The target is the bacterial tRNA threonylcarbamoyladenosine biosynthesis protein TsaE.

Target sequence: MGSPADLASWTAGFITRSGEETERAAEAFAALLPPDTVLTLEGDLGTGKTTFVRGLVRGLGVTGDITSPSFALLNVHEGRRQVFHVDAYRLQAGAGLDDLMIWDVARSPWNVLVEWPERVATHLPRGLWKLKASILADGGHRYDLTLPG

Starting minibinder sequence: QPLSYVEIWFKSLLENKESLELVKKYIPGVDLSKIKTKEEIKEFRKKLFEEFREKGVPLPGVFQIPRPKQ

Predicted structure:
């Protein structure tokens, strides 16, 4: 049983058993995520990515209301870190991250969170962190972190 | 030619009364009707973001890029 504040627990595969646990674990994970870093989240519908993002954004010190659902391609949050949340599911064919004008306005310390990263047509930056969400046979949710390099 | 994402954003901004009120409040005297080209829209978005950040205005919806219309 690993701690959500320990990087090795995530690279070994972190398991949660409720949405509440996922949100709290993601909030703890925020302390591990370096500033000025892109994080991608892979996983099918129902794997808990939205719940994870909500906890993560809170843990990155975002101020304001983050409890409302978003249907946008890009949301920008301000707080201790500037957070750009990209939901690439409906991204136009041939589009990439650069088309969302993130780099024009990004100021350190920032993070970019990309759901559905496989739909991004242009290069993802080097040094990105990757999380893959999956559902276990017993119904648990598993999050596997891959670090750059 | 389909609209770029920055043009979609600007159109959405012009259609949102709450966002327009905040733009006028924090950038008084701006003439949005003179912002026409894609490059002018990009520059305006950057300046707007910098102004809101400088003044501590946490308005996530203002900079949201909506899904394109069907």
């Amino acid at each position: 049983m690993g701690s959500p504040a320990d990087l090795a627990s995530w690279t070994a595969g972190f398991i949660t058993r409720s949405g509440e646990e996922t949100e709290r674990a993601a909030e703890a994970f925020a302390a591990l995520l370096p500033p000025d870093t892109v994080l991608t989240l892979e996983g099918d519908l129902g794997t808990g990515k939205t719940t994870f993002v909500r906890g993560l954004v809170r843990g990155l010190g975002v101020t304001g209301d983050i409890t409302s659902p978003s249907f946008a391609l890009l949301n920008v949050h301000e707080g201790r870190r500037q957070v750009f949340h990209v939901d690439a599911y409906r991204l136009q064919a041939g589009a990439g991250l650069d088309d969302l004008m993130i780099w024009d306005v990004a100021r350190s310390p920032w993070n970019v969170l990309v759901e559905w990263p496989e739909r991004v047509a242009t290069h993802l930056p080097r040094g990105l962190w990757k999380l893959k969400a999956s559902i276990l046979a017993d119904g648990g949710h598993r999050y596997d972190l891959t670090l750059p390099g | 030619q389909p609209l770029s994402y920055v043009e979609i954003w600007f159109k959405s901004l012009l259609e949102n009364k709450e966002s327009l009120e905040l733009v006028k409040k924090y950038i008084p005297g701006v003439d949005l009707s003179k912002i026409k080209t894609k490059e002018e829209i990009k520059e305006f978005r950057k300046k707007l973001f910098e102004e809101f950040r400088e003044k501590g205005v946490p308005l996530p919806g203002v900079f949201q890029i909506p899904r394109p219309k069907q």

All structures and binding effects described here are predicted by computation, and none has been measured.

## Trial 1: Gln64Leu

Gln64Leu is predicted to bind worse than the starting design, the first incumbent. Gln64, in a binder loop, rests against target Ala72 and hydrogen-bonds to target Asn75. Leucine's side chain cannot make that bond, a plausible cause, although the variant's placement is too uncertain to tell.

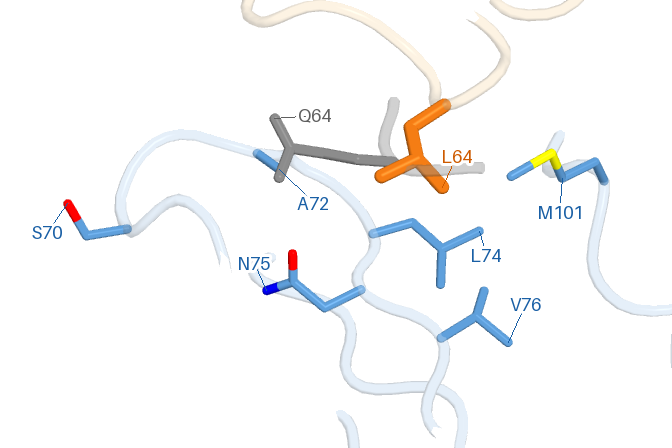
Gln64Leu, with the old side chain in gray, the new one in orange, and target residues including Ala72 and Asn75 in blue. Dashes in these pictures mark polar contacts in a single prediction; the text follows the consensus of the predictions, so the two can differ.

## Trial 2: Gln64Ile

Gln64Ile also comes out behind in the prediction. No reliable binding arrangement emerges, but isoleucine is as nonpolar as leucine, suggesting again that target Asn75 favors a polar partner.

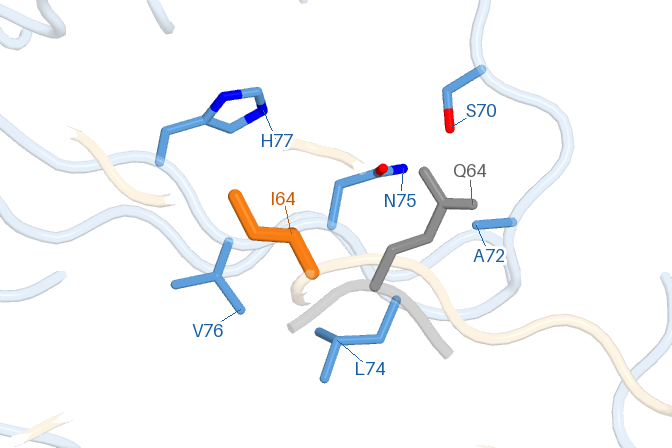
Gln64Ile, overlaid on the earlier design's pose, near target Ala72, Asn75 and Val76.

## Trial 3: Tyr5Gln

Tyr5Gln is predicted to impair binding. From the binder's first helix, Tyr5 nestles against target Leu73, Leu91, Gln92, Asp99 and Leu100 and hydrogen-bonds to the Gln92 backbone. Glutamine's contacts are uncertain, but its smaller, polar side chain probably covers the leucines less well than a ring.

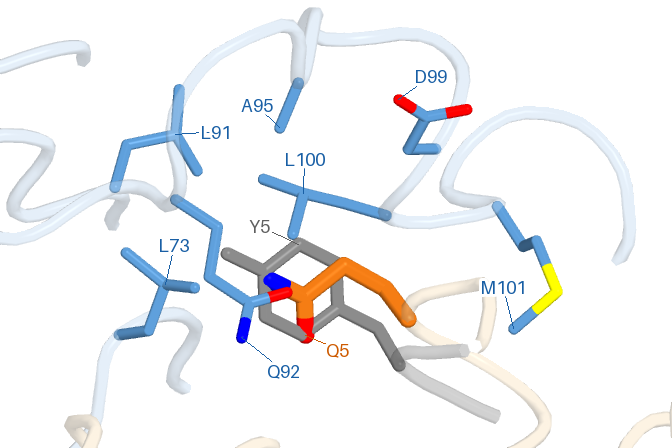
Tyr5Gln beside target Leu73, Leu91, Gln92 and Leu100.

## Trial 4: Arg45Glu

Arg45Glu is predicted to be damaging. Arg45, in the binder's third helix, lies against target Met101. Glutamate shortens the side chain and reverses its charge; without a dependable model of the complex, these effects cannot be separated.

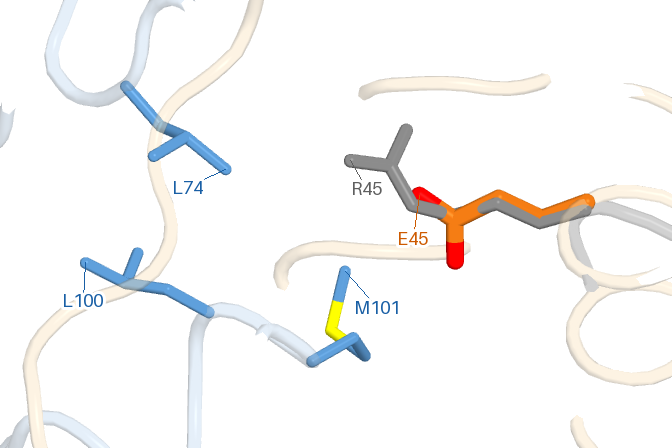
Arg45Glu, overlaid on the earlier design's pose, near target Leu74, Leu100 and Met101.

## Trial 5: Tyr5Lys

With Tyr5Lys, the design is predicted to bind worse. Its position on the target is unresolved, but exchanging an aromatic ring for a flexible, charged chain plausibly suits the target's leucine patch poorly.

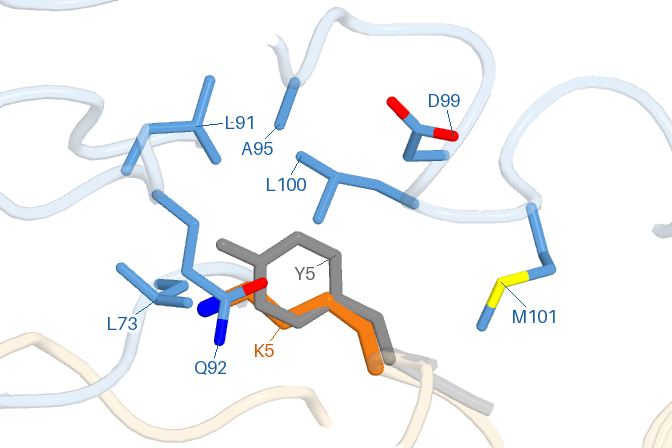
Tyr5Lys, overlaid on the earlier design's pose, near target Leu73, Leu91 and Asp99.

## Trial 6: Arg45Phe

Arg45Phe falls behind the incumbent in the prediction. Aromatic rings often pair well with methionine, yet this variant finds no convincing fit. Hydrophobicity alone seems not to replace what arginine offers beside target Met101.

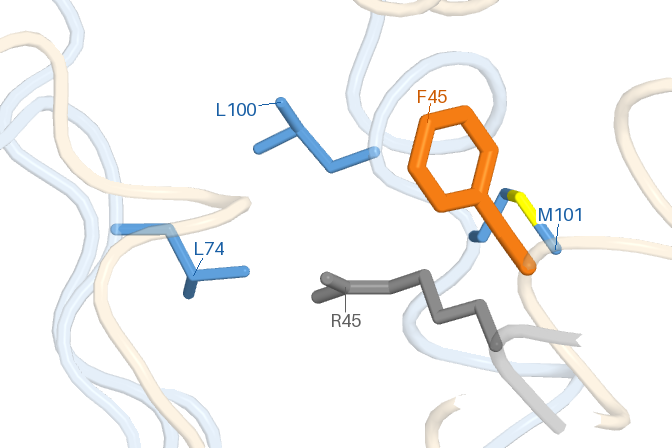
Arg45Phe beside target Leu74, Leu100 and Met101.

## Trial 7: Phe49Glu

Phe49Glu is predicted to impair binding. Phe49, on the binder's third helix, covers target Val76 and Val105. The new contacts cannot be established, but a carboxylate would likely be costly to bury against these valines.

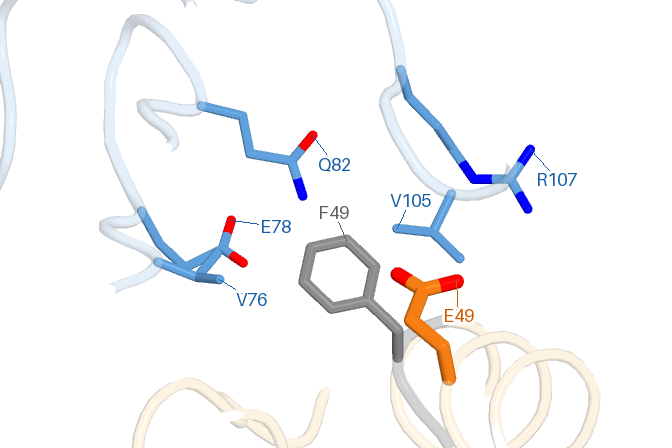
Phe49Glu with target Val76, Val105 and Arg107.

## Trial 8: Gln64Asp

Gln64Asp is predicted to improve binding, and the variant becomes the incumbent. Aspartate keeps the hydrogen bond to target Asn75, shifts its packing from target Ala72 to Leu74 and Asn75, and adds a hydrogen bond to the target's Val76 backbone. Its short carboxylate appears well placed to accept hydrogen bonds from this strand.

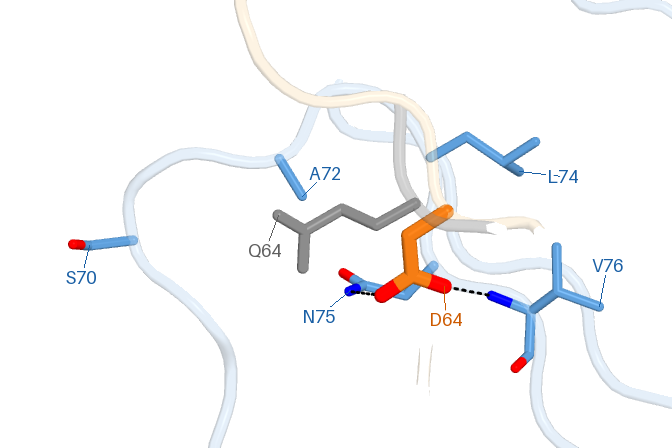
Gln64Asp beside target Leu74, Asn75 and Val76.

## Trial 9: Phe63Tyr

Phe63Tyr is predicted to bind worse than the new incumbent. Either ring at this binder loop position touches target Val76, so the contacts leave the difference unexplained.

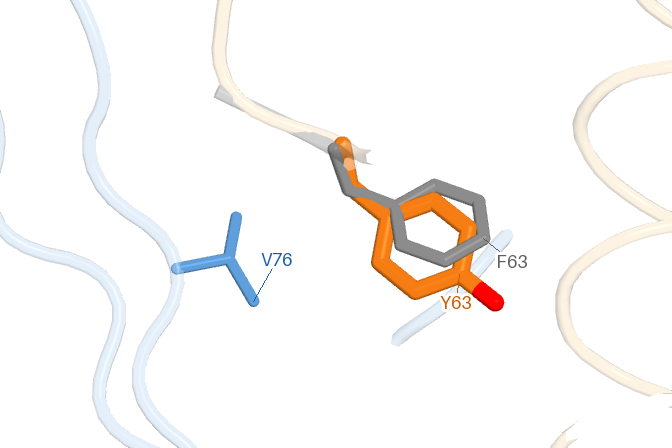
Phe63Tyr next to target Val76.

## Trial 10: Tyr5Met

Tyr5Met comes out behind in the prediction. Methionine still reaches target Leu73, Asp99 and Leu100 but loses Leu91 and Gln92, including the backbone hydrogen bond. Binder Phe49 also parts from target Arg107. A flexible nonpolar chain apparently does only part of tyrosine's job.

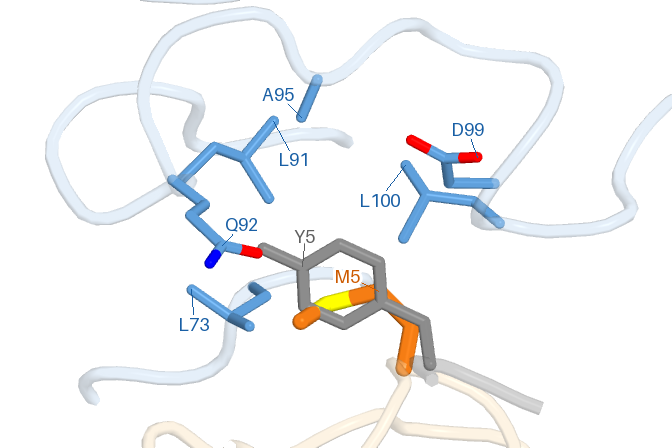
Tyr5Met among target Leu73, Leu91, Gln92 and Leu100.

## Trial 11: Pro60Lys

Pro60Lys is predicted to bind far better and joins Gln64Asp in the incumbent. Neither residue at this binder loop position holds a lasting contact with the target. Elsewhere, binder Phe49 leaves target Arg107 for Val76 and Phe84, and binder Arg53 gains a hydrogen bond to the target's Val105 backbone. Removing proline's constraint may let the third helix settle better, though the contacts offer no direct explanation.

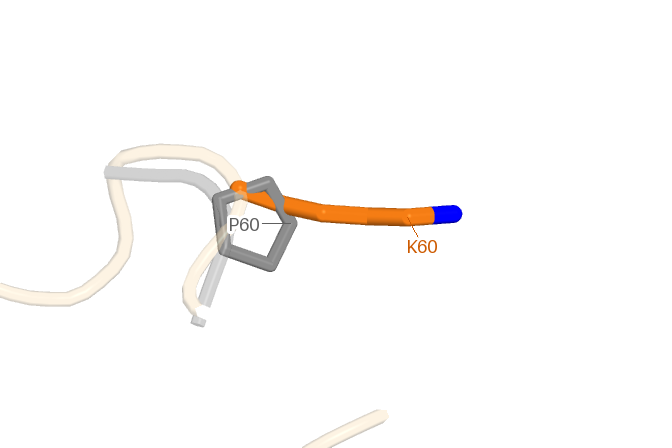
Pro60Lys, with no target residue close enough to be drawn.

## Trial 12: Tyr5Gln

Tyr5Gln, repeated on the current incumbent, is predicted to be severely damaging. Glutamine retains contact with target Leu73, Leu91, Asp99 and Leu100, but the hydrogen bond to the Gln92 backbone disappears. Binder Lys42 newly meets target Met101. Touching the same leucines with a polar amide seems a poor substitute for covering them with a hydrogen-bonded ring.

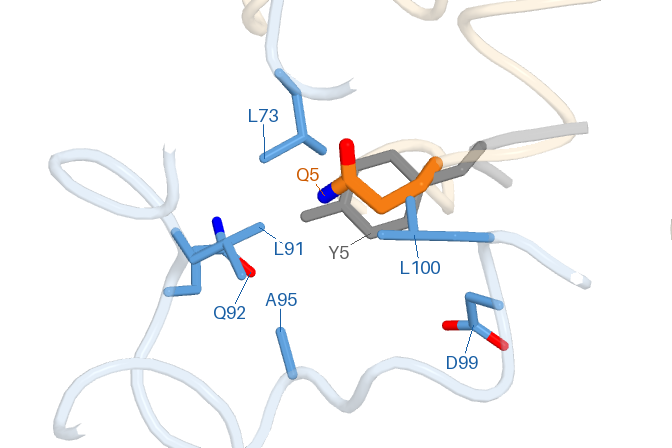
Tyr5Gln with target Leu73, Leu91, Gln92 and Asp99.

## Trial 13: Arg67Glu

Arg67Glu is predicted to be tolerated, with binding about unchanged, so the incumbent keeps Arg67. In this binder loop, glutamate turns a like-charge pairing with target Arg90 into a salt bridge, preserving the surrounding packing and the backbone hydrogen bond to target Phe71. The bridge may be worth little in water, or be offset as binder Arg53 loses its bond to target Val105.

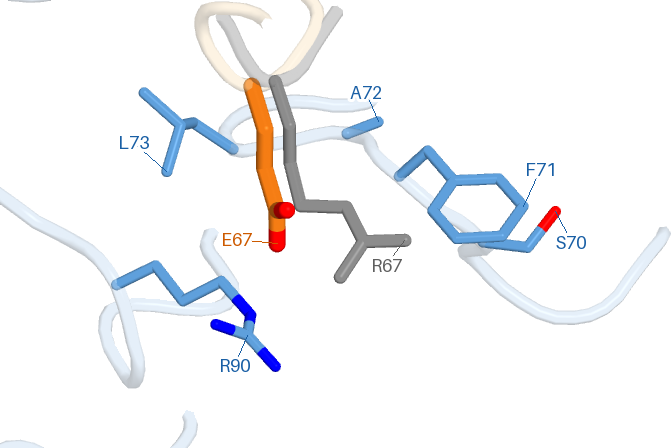
Arg67Glu near target Phe71, Ala72, Leu73 and Arg90.

## Trial 14: Tyr5Ala

Tyr5Ala is predicted to bind worse. Of tyrosine's target partners, alanine reaches only Asp99, presumably leaving the leucines poorly covered. Binder Phe49 and Phe63 also lose target Phe84 and Val76, respectively. New contacts elsewhere, including a salt bridge from binder Lys38 to target Asp99, do not compensate. Why alanine costs less than glutamine is unclear.

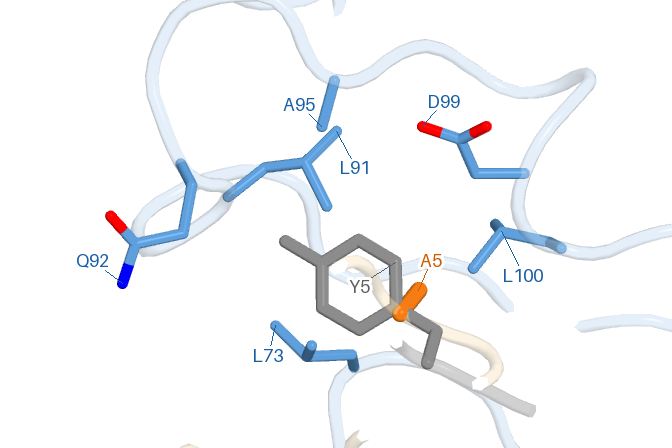
Tyr5Ala beside target Leu73, Leu91, Asp99 and Leu100.

## Trial 15: Asp64Ile

Asp64Ile comes out far behind in the prediction. Isoleucine still touches target Asn75 but forfeits the hydrogen bonds to it and to the Val76 backbone, while binder Arg53 loses its bond to target Val105. As with the earlier nonpolar edits here, hydrogen bonding appears to matter more than bulk.

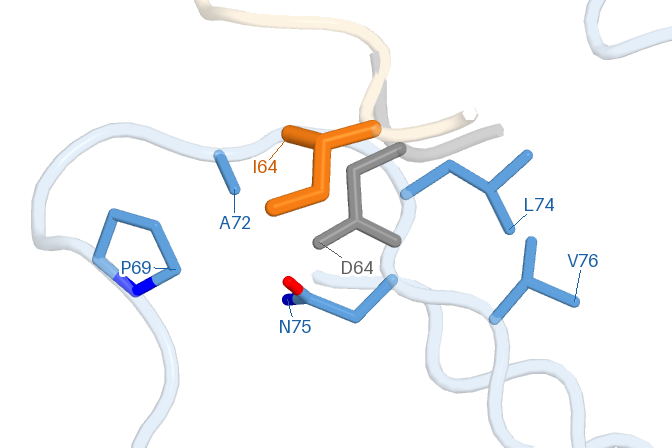
Asp64Ile next to target Leu74, Asn75 and Val76.

## Trial 16: Arg45Tyr

Arg45Tyr is predicted to impair binding greatly. Whereas arginine leans on target Met101, the tyrosine variant cannot be placed reliably. Since an acid and both rings fare poorly, this position may need arginine's flexible reach, its positive charge, or both.

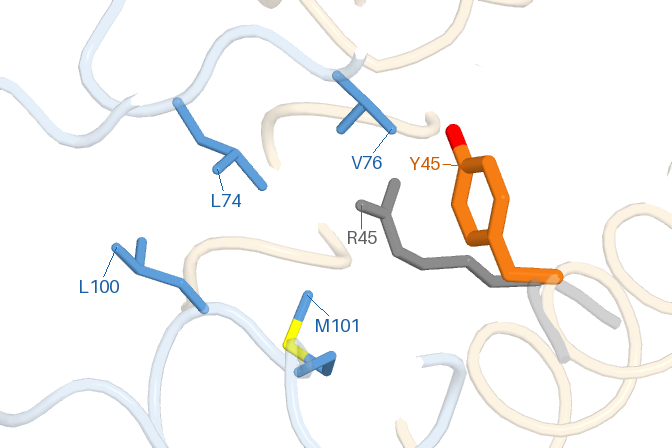
Arg45Tyr, overlaid on the earlier design's pose, near target Leu74, Val76 and Met101.

## Trial 17: Val6Pro

Val6Pro is predicted to be advantageous and is carried forward. Proline keeps valine's contact with target Met101, and binder Trp9 and Lys42 now join it. Binder Phe49 loses target Phe84, and binder Arg53 its bond to target Val105. Proline often fits near the start of a helix, and here it may adjust the first helix so that Met101 is better enclosed.

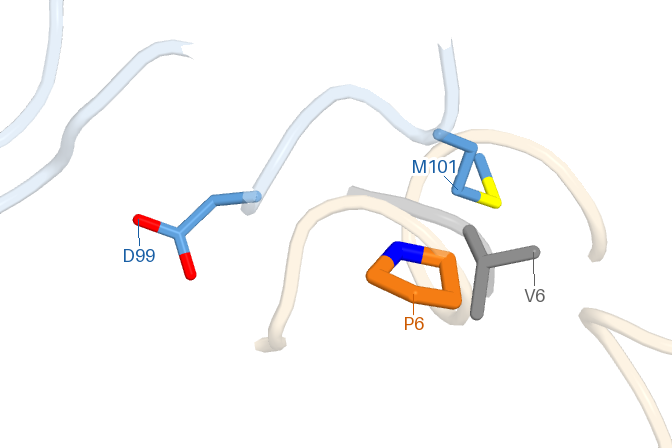
Val6Pro beside target Asp99 and Met101.

## Trial 18: Trp9Val

Trp9Val is predicted to bind far worse. Valine still touches target Met101 from the first helix, but offers much less surface than tryptophan. Binder Leu59 loses target Val76, while binder Lys60 hydrogen-bonds to the target's Asp65 backbone and binder Ile65 meets target Leu73. These scattered shifts suggest that the large ring may also support the binder's shape.

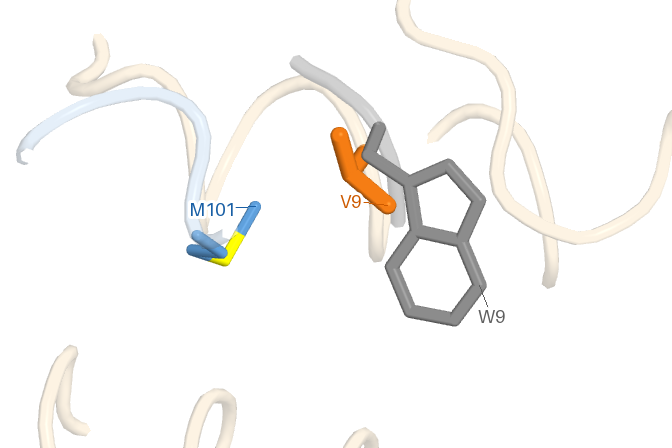
Trp9Val next to target Met101.

## The final design

The best design is Val6Pro+Pro60Lys+Gln64Asp. Its interface is modelled with confidence, and it is predicted to bind far better than the starting design.

Final sequence: QPLSYPEIWFKSLLENKESLELVKKYIPGVDLSKIKTKEEIKEFRKKLFEEFREKGVPLKGVFDIPRPKQ

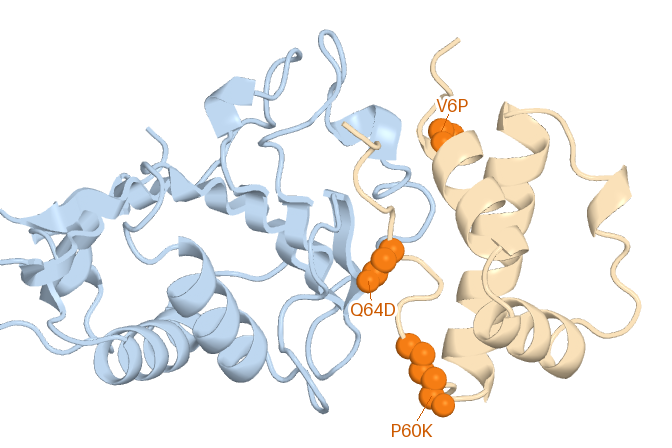
The final complex, with the target in pale blue, the binder in pale orange, and the side chains changed by Val6Pro+Pro60Lys+Gln64Asp as orange spheres.

Against TsaE, the predictions favor tyrosine at binder position 5, covering target Leu73, Leu91 and Leu100 while hydrogen-bonding to the Gln92 backbone. Around target Met101, they favor binder Pro6, bulky Trp9 and long, positive Arg45. The target strand bearing Asn75 and Val76 suits a short hydrogen-bond acceptor, binder Asp64, alongside the backbone pairing of binder Ile65. Binder Phe49 and Phe63 supply nonpolar rings for target Val105 and Val76. Lysine is preferred to proline at binder position 60 despite lacking a stable target contact, and position 67 accepts arginine or glutamate.

In the binder, the predictions argue against smaller or nonaromatic residues at positions 5 and 9, acidic or aromatic ones at 45, an acid at 49, an added hydroxyl at 63, and nonpolar side chains at 64.